The target is the leucine-responsive regulatory protein, with this sequence: MPQFDEFEVKILDILQRDGRKPVSEIAQEIGLSNTPCARRFEALQEAGVIKGFAARIGRRAVGLMVEVFVQVRLVSHSDDSPEKFIAAVQRMDEVSACWTMTGDYDFLLHVMVPSVDDLNAFVMHRLMRLSGVRDVHTQLVLQNIKGPGHVPLGHLRP

The starting design is a 91-residue minibinder: SDAESLLNLVRLIIEEGRPGQTLVFSFPRKGGRPPLKLEIYHVPPDDEDDDAIPNRRFTLRIRDSSGRLLEEHKRVTPDEAERVAERALNQ

Backbone model:
Amino acid sequence: MPQFDEFEVKILDILQRDGRKPVSEIAQEIGLSNTPCARRFEALQEAGVIKGFAARIGRRAVGLMVEVFVQVRLVSHSDDSPEKFIAAVQRMDEVSACWTMTGDYDFLLHVMVPSVDDLNAFVMHRLMRLSGVRDVHTQLVLQNIKGPGHVPLGHLRP
Amino acid sequence: SDAESLLNLVRLIIEEGRPGQTLVFSFPRKGGRPPLKLEIYHVPPDDEDDDAIPNRRFTLRIRDSSGRLLEEHKRVTPDEAERVAERALNQ
């Protein structure tokens, strides 16, 4: 069970909401001086608890008007079909995330494309062409209600 | 339109899909009615029907959002599959 003090939890909570907040402002907010706050921040990075920093880009602002979740089922008796599928997906820029899943489908993909025509081309000419792909189920995202979310930290509090 | 673009996907699976594959997609309806799911199954060429029309290779299913079967069109031709899809997508 990883152990974090209250200041480390507060640093994590602040940074995942405002990743550009200076260490001096974080220190002031949580009640530390700059040196012990900076040390904790650096330790969290060194330990890999803070994985990095990146801008959040609005997909519509860059012309990606279609967002889709795609479920994929592979043929059960294919030799190395899962490895080939995974390798192919890693090369697909349209796929922002891919997970293995329990249930009726083997994989869930998060896909962003400029248009429905681009979605059609991706599904038919890239995804369905892959060896071992049996079933594909696409679900268009109609509205983003919440997220992408923060990592919840409540279980770290006593 | 999104309906016309989705109909093009149906045409692509009919023309370029492989036997044994299924494509399912959810689509909204006019007037804000709940979305439906269109399932297109490319029936494998292992045809046991001796005199059946050889291009009757598609089974289409239309389901509501809960998965309840609303329509089933077994072993239809490409033209019939396209007509079923076009009607569903324009409702």

The site combines a helical stretch of the target, from V116 to R129, with a strand running from R134 to L140. The binder lays its first helix against the helical part and pairs its first strand with the target's strand, through backbone hydrogen bonds from T22, V24 and S26. Between these elements, binder R18 and Q21 reach the target's backbone where helix gives way to strand. None of these binders has been made or assayed; all structures and outcomes are computed.

The first trial takes the starting design as the baseline. Once E16M is made, the predicted interaction is about as strong as before. E16, in the binder's helix, hydrogen-bonds to target H125 and forms a salt bridge with R129. Methionine gives up both but rests against H125, which may compensate. Binder S26 also loses its backbone pairing with target T138. The baseline stays.

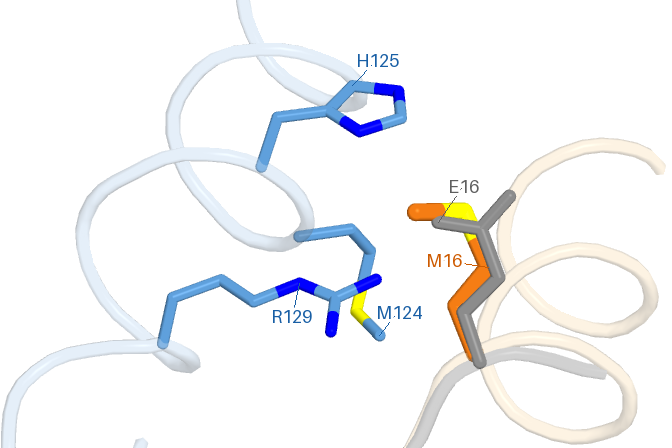
E16M beside target M124, H125 and R129, with the old side chain gray, the new one orange and the target residues blue. Only one of the repeated predictions is pictured each time, with dashes for its possible hydrogen bonds; only those that persist from model to model count as bonds in the text.

For the L9Q variant, predicted binding is essentially unchanged. The helix residue L9 lies against target N120 and M124. Glutamine lets go of M124 but stays on N120 and adds a hydrogen bond to it, apparently an even trade. Leucine is retained.

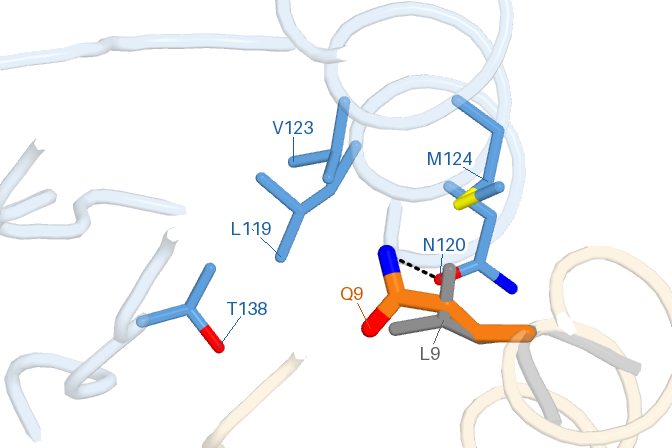
L9Q with target N120, V123 and M124 among its neighbours.

Under R18H, modelled affinity goes down. From the binder's loop, arginine hydrogen-bonds to the backbone of target M128 and L130 and lies along R129. The variant cannot be placed reliably, but histidine is probably too short to reach the same backbone atoms.

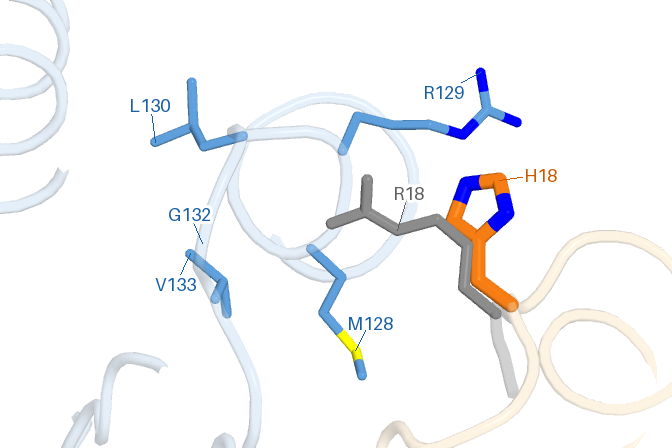
R18H near target M128, R129 and L130.

Binding under D2Y+S5L is predicted to be impaired. At the start of the binder's helix, D2 only grazes target V116, while S5 sits against it and makes a backbone hydrogen bond to N120. The variant's arrangement is uncertain. Larger side chains may crowd this end, though neither substitution can be blamed alone.

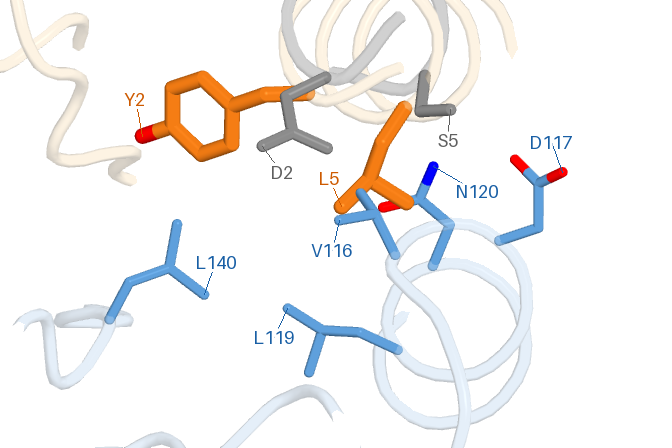
D2Y+S5L laid onto the earlier design's pose, near target V116, D117 and N120.

The Q21D variant is expected to bind less tightly than the baseline. Q21, on the binder's first strand, hydrogen-bonds to the backbone of target M128 and V133 and leans on M128. There is no dependable model of the aspartate, but it is shorter and cannot donate hydrogen bonds as an amide does, which plausibly explains the loss.

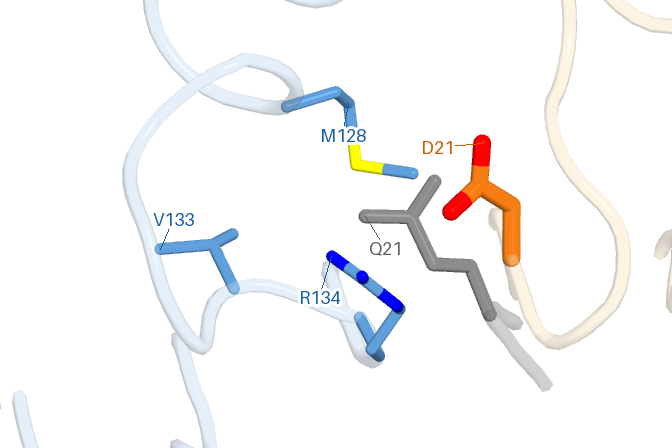
Q21D with target M128, V133 and R134.

The next trial introduces L23S, and computed affinity falls sharply. In the baseline, this strand leucine contacts target V136. The serine variant has no well-defined placement; my inference is that a small polar group leaves a hydrophobic part of the interface unfilled.

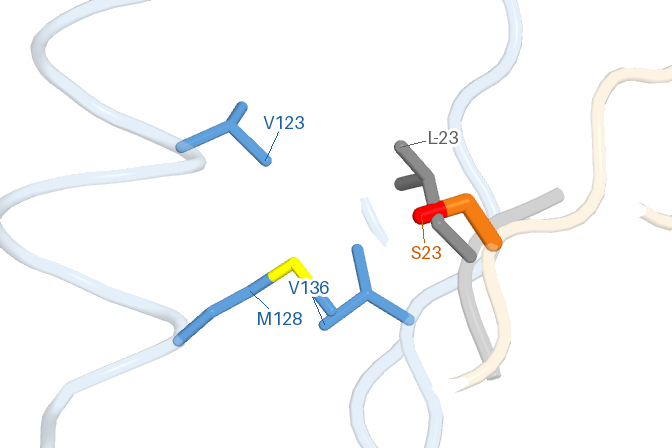
L23S among target V123, M128 and V136.

Once L9Y+E16V is made, the predicted interaction is severely weakened. The pair replaces both the leucine on target N120 and M124 and the glutamate that reaches H125 and R129, and no trustworthy geometry emerges. Tyrosine may be too bulky, or valine too short and too poor a helix former; the trial cannot separate these.

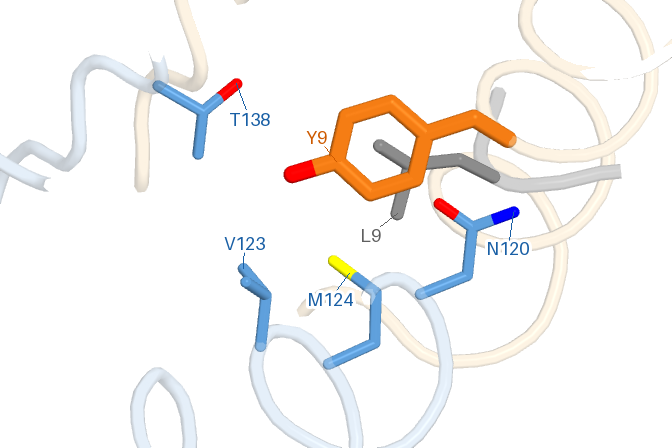
The L9Y substitution beside target N120, V123, M124 and T138.

For the I13F variant, predicted binding improves greatly. From the binder's helix, isoleucine touches only target M124, whereas phenylalanine spans M124 and M128. Flexible, sulfur-bearing methionines fit well against aromatic rings, which is the likely source of the gain. It comes despite binder Q21 losing its packing against target M128, L23 its packing against target V136, and S26 its backbone bond to target T138. This variant becomes the baseline.

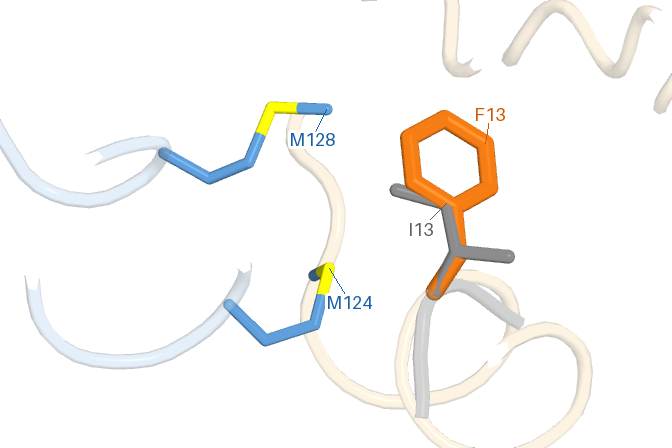
I13F with target M124 and M128.

Under S26D, modelled affinity goes up. On the binder's strand, serine now only brushes target T138, while aspartate hydrogen-bonds to H137 and Q139. Those two side chains project from the same face of the target strand, and both can donate to a carboxylate. S26D joins I13F in the baseline.

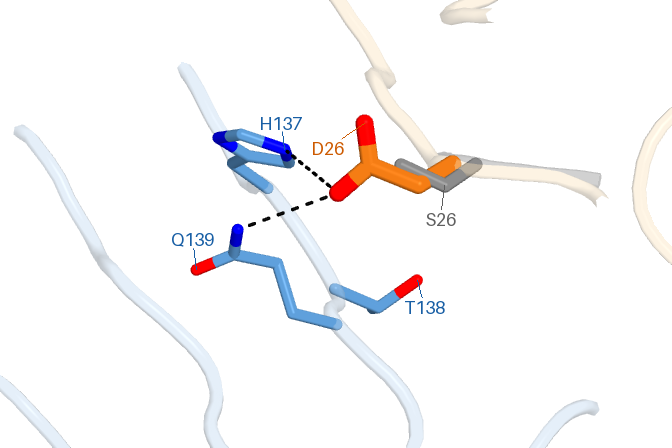
S26D alongside target H137, T138 and Q139.

Binding under L23M is predicted to weaken. In the current baseline, binder L23 rests on target M128. Methionine makes only glancing contact with M124, M128 and V136, although binder Q21 regains its packing on M128. Taken with the serine result, this suggests that the position needs leucine's branched shape as well as its hydrophobicity.

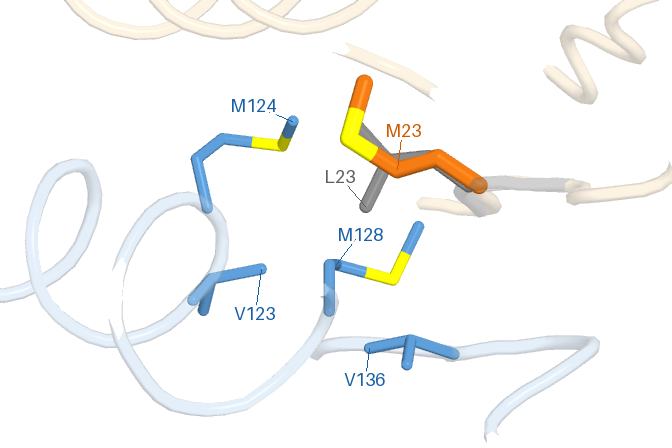
L23M among target V123, M124, M128 and V136.

The E16A variant is expected to bind less tightly than the baseline. Alanine loses the hydrogen bond to target H125 and the salt bridge to R129, and scarcely reaches M124. Since methionine is tolerated here in the starting design, a side chain long enough to meet H125 may matter more than the charge.

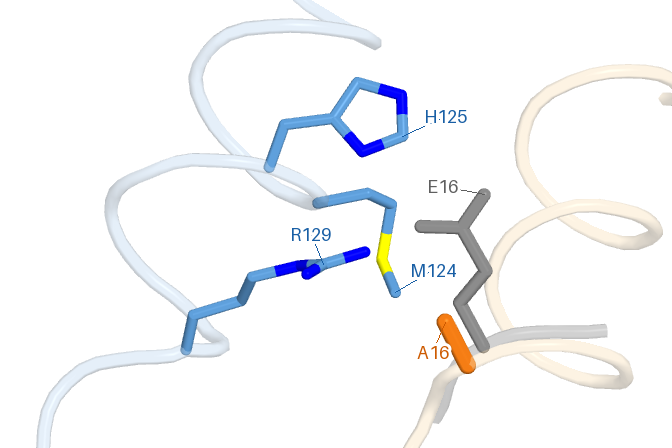
E16A near target M124, H125 and R129.

With L9F+Q21Y, computed affinity falls steeply. Aromatic rings replace the leucine against target N120 and M124 and the glutamine that bonds to the backbone of M128 and V133 and here also touches R134. The new contacts cannot be read with confidence. Either ring could be too large for its place, and their effects are not separable.

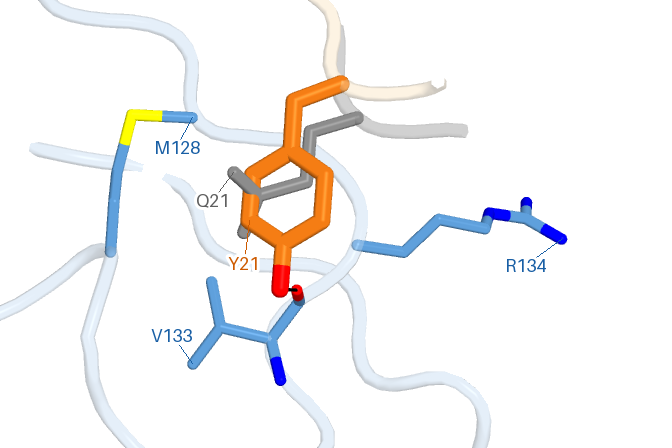
The Q21Y substitution with target M128, V133 and R134.

Once D2L+K37T is made, the predicted interaction is strengthened. Binder D2 has no persistent contact in the baseline, but leucine settles against target V116, and binder S5 gains a hydrogen bond to target D117. On the binder's second strand, threonine gives up the contact that K37 makes with target H137. The added hydrophobic contact is an attractive explanation, but neither substitution is tried alone. Both enter the baseline.

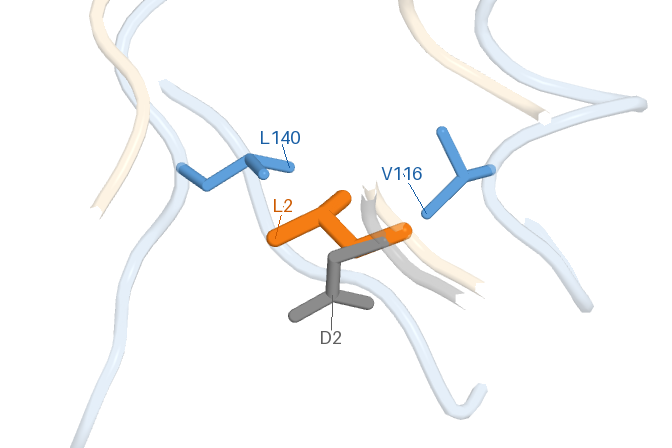
The D2L substitution beside target V116 and L140.

For Q21D, now made on this baseline, predicted binding deteriorates badly. Aspartate contacts target M128 and forms a salt bridge with R134, but glutamine's hydrogen bonds to the M128 and V133 backbone are gone. Nearby, binder R18 switches from the backbone of target L130 to that of V133, and binder L23 comes off M128. The salt bridge appears to be a poor replacement for the amide's hydrogen bonds.

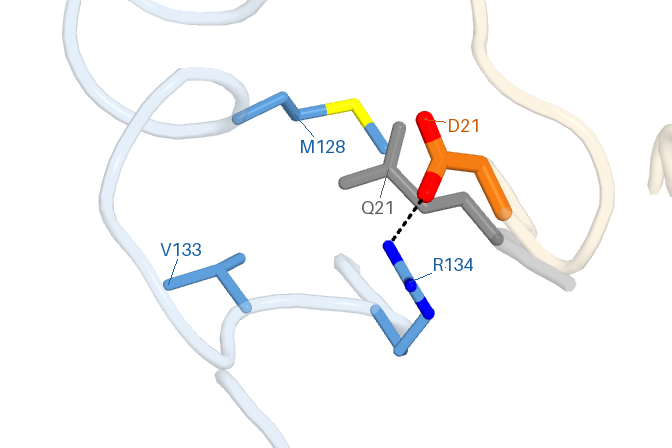
Q21D shown against target M128, V133 and R134.

Under F25A, modelled affinity goes down. Phenylalanine and alanine at this binder strand position both only skim target H137 and T138, so direct contacts do not explain the result. Elsewhere, binder L9 and D26 gain packing on target V123 and H137 respectively, while the L2 contact with V116 and the S5 bond to D117 disappear. Perhaps the ring helps position the binder's helix.

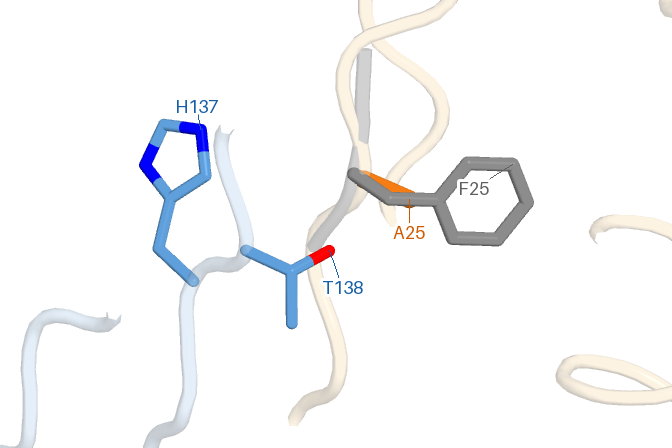
F25A next to target H137 and T138.

Binding under F25R is predicted to be impaired. Unlike the phenylalanine, arginine hydrogen-bonds to target N120 and T138. Binder L9, R18 and Q21 also gain contacts, with target V123, the R129 backbone and M128 respectively. However, binder L2 leaves target V116 and L23 leaves target M128. As with alanine, removing the ring seems to disturb hydrophobic packing elsewhere, and the new bonds do not make up for it.

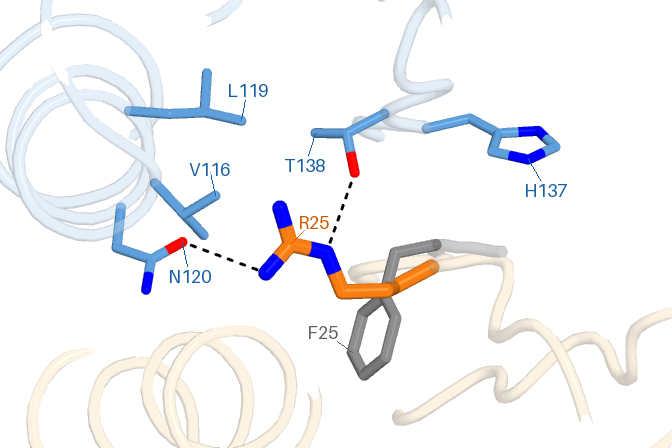
F25R with target V116, N120, H137 and T138.

The best design of the series carries D2L+I13F+S26D+K37T. It has a confidently modelled interface and is predicted to bind far better than the start.

Its sequence is: SLAESLLNLVRLFIEEGRPGQTLVFDFPRKGGRPPLTLEIYHVPPDDEDDDAIPNRRFTLRIRDSSGRLLEEHKRVTPDEAERVAERALNQ

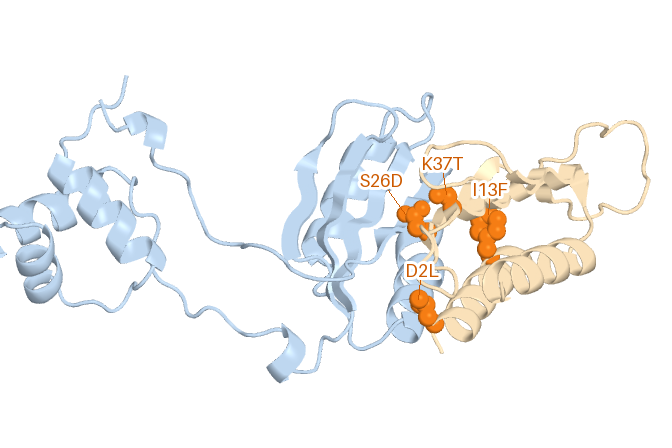
The whole final complex, with the target pale blue, the binder pale orange and the side chains that differ from the start as orange spheres.

Against this target, the predictions favor a binder that pairs with the exposed strand while covering the neighbouring helical surface. Binder T22 and V24 supply the backbone pairing to target R134, V136 and T138. The target's M124 and M128 are best served by an aromatic ring at binder position 13 and leucine at 23, with L9 and L12 covering N120 and M124. Position 9 also accepts glutamine. Leucine at 2 covers target V116, though its benefit is seen only together with K37T.

Around that hydrophobic centre, the predictions favor long hydrogen-bond donors, R18 and Q21, for the target backbone from M128 to V133. They also favor a side chain at 16 that reaches target H125, and aspartate at 26 for target H137 and Q139. Phenylalanine at 25 is worth keeping despite its slight direct contact. They argue against alanine at 16, histidine at 18, aspartate at 21, serine or methionine at 23, and alanine or arginine at 25. Aromatic residues at 9 are suspect too, although that evidence comes only from paired substitutions.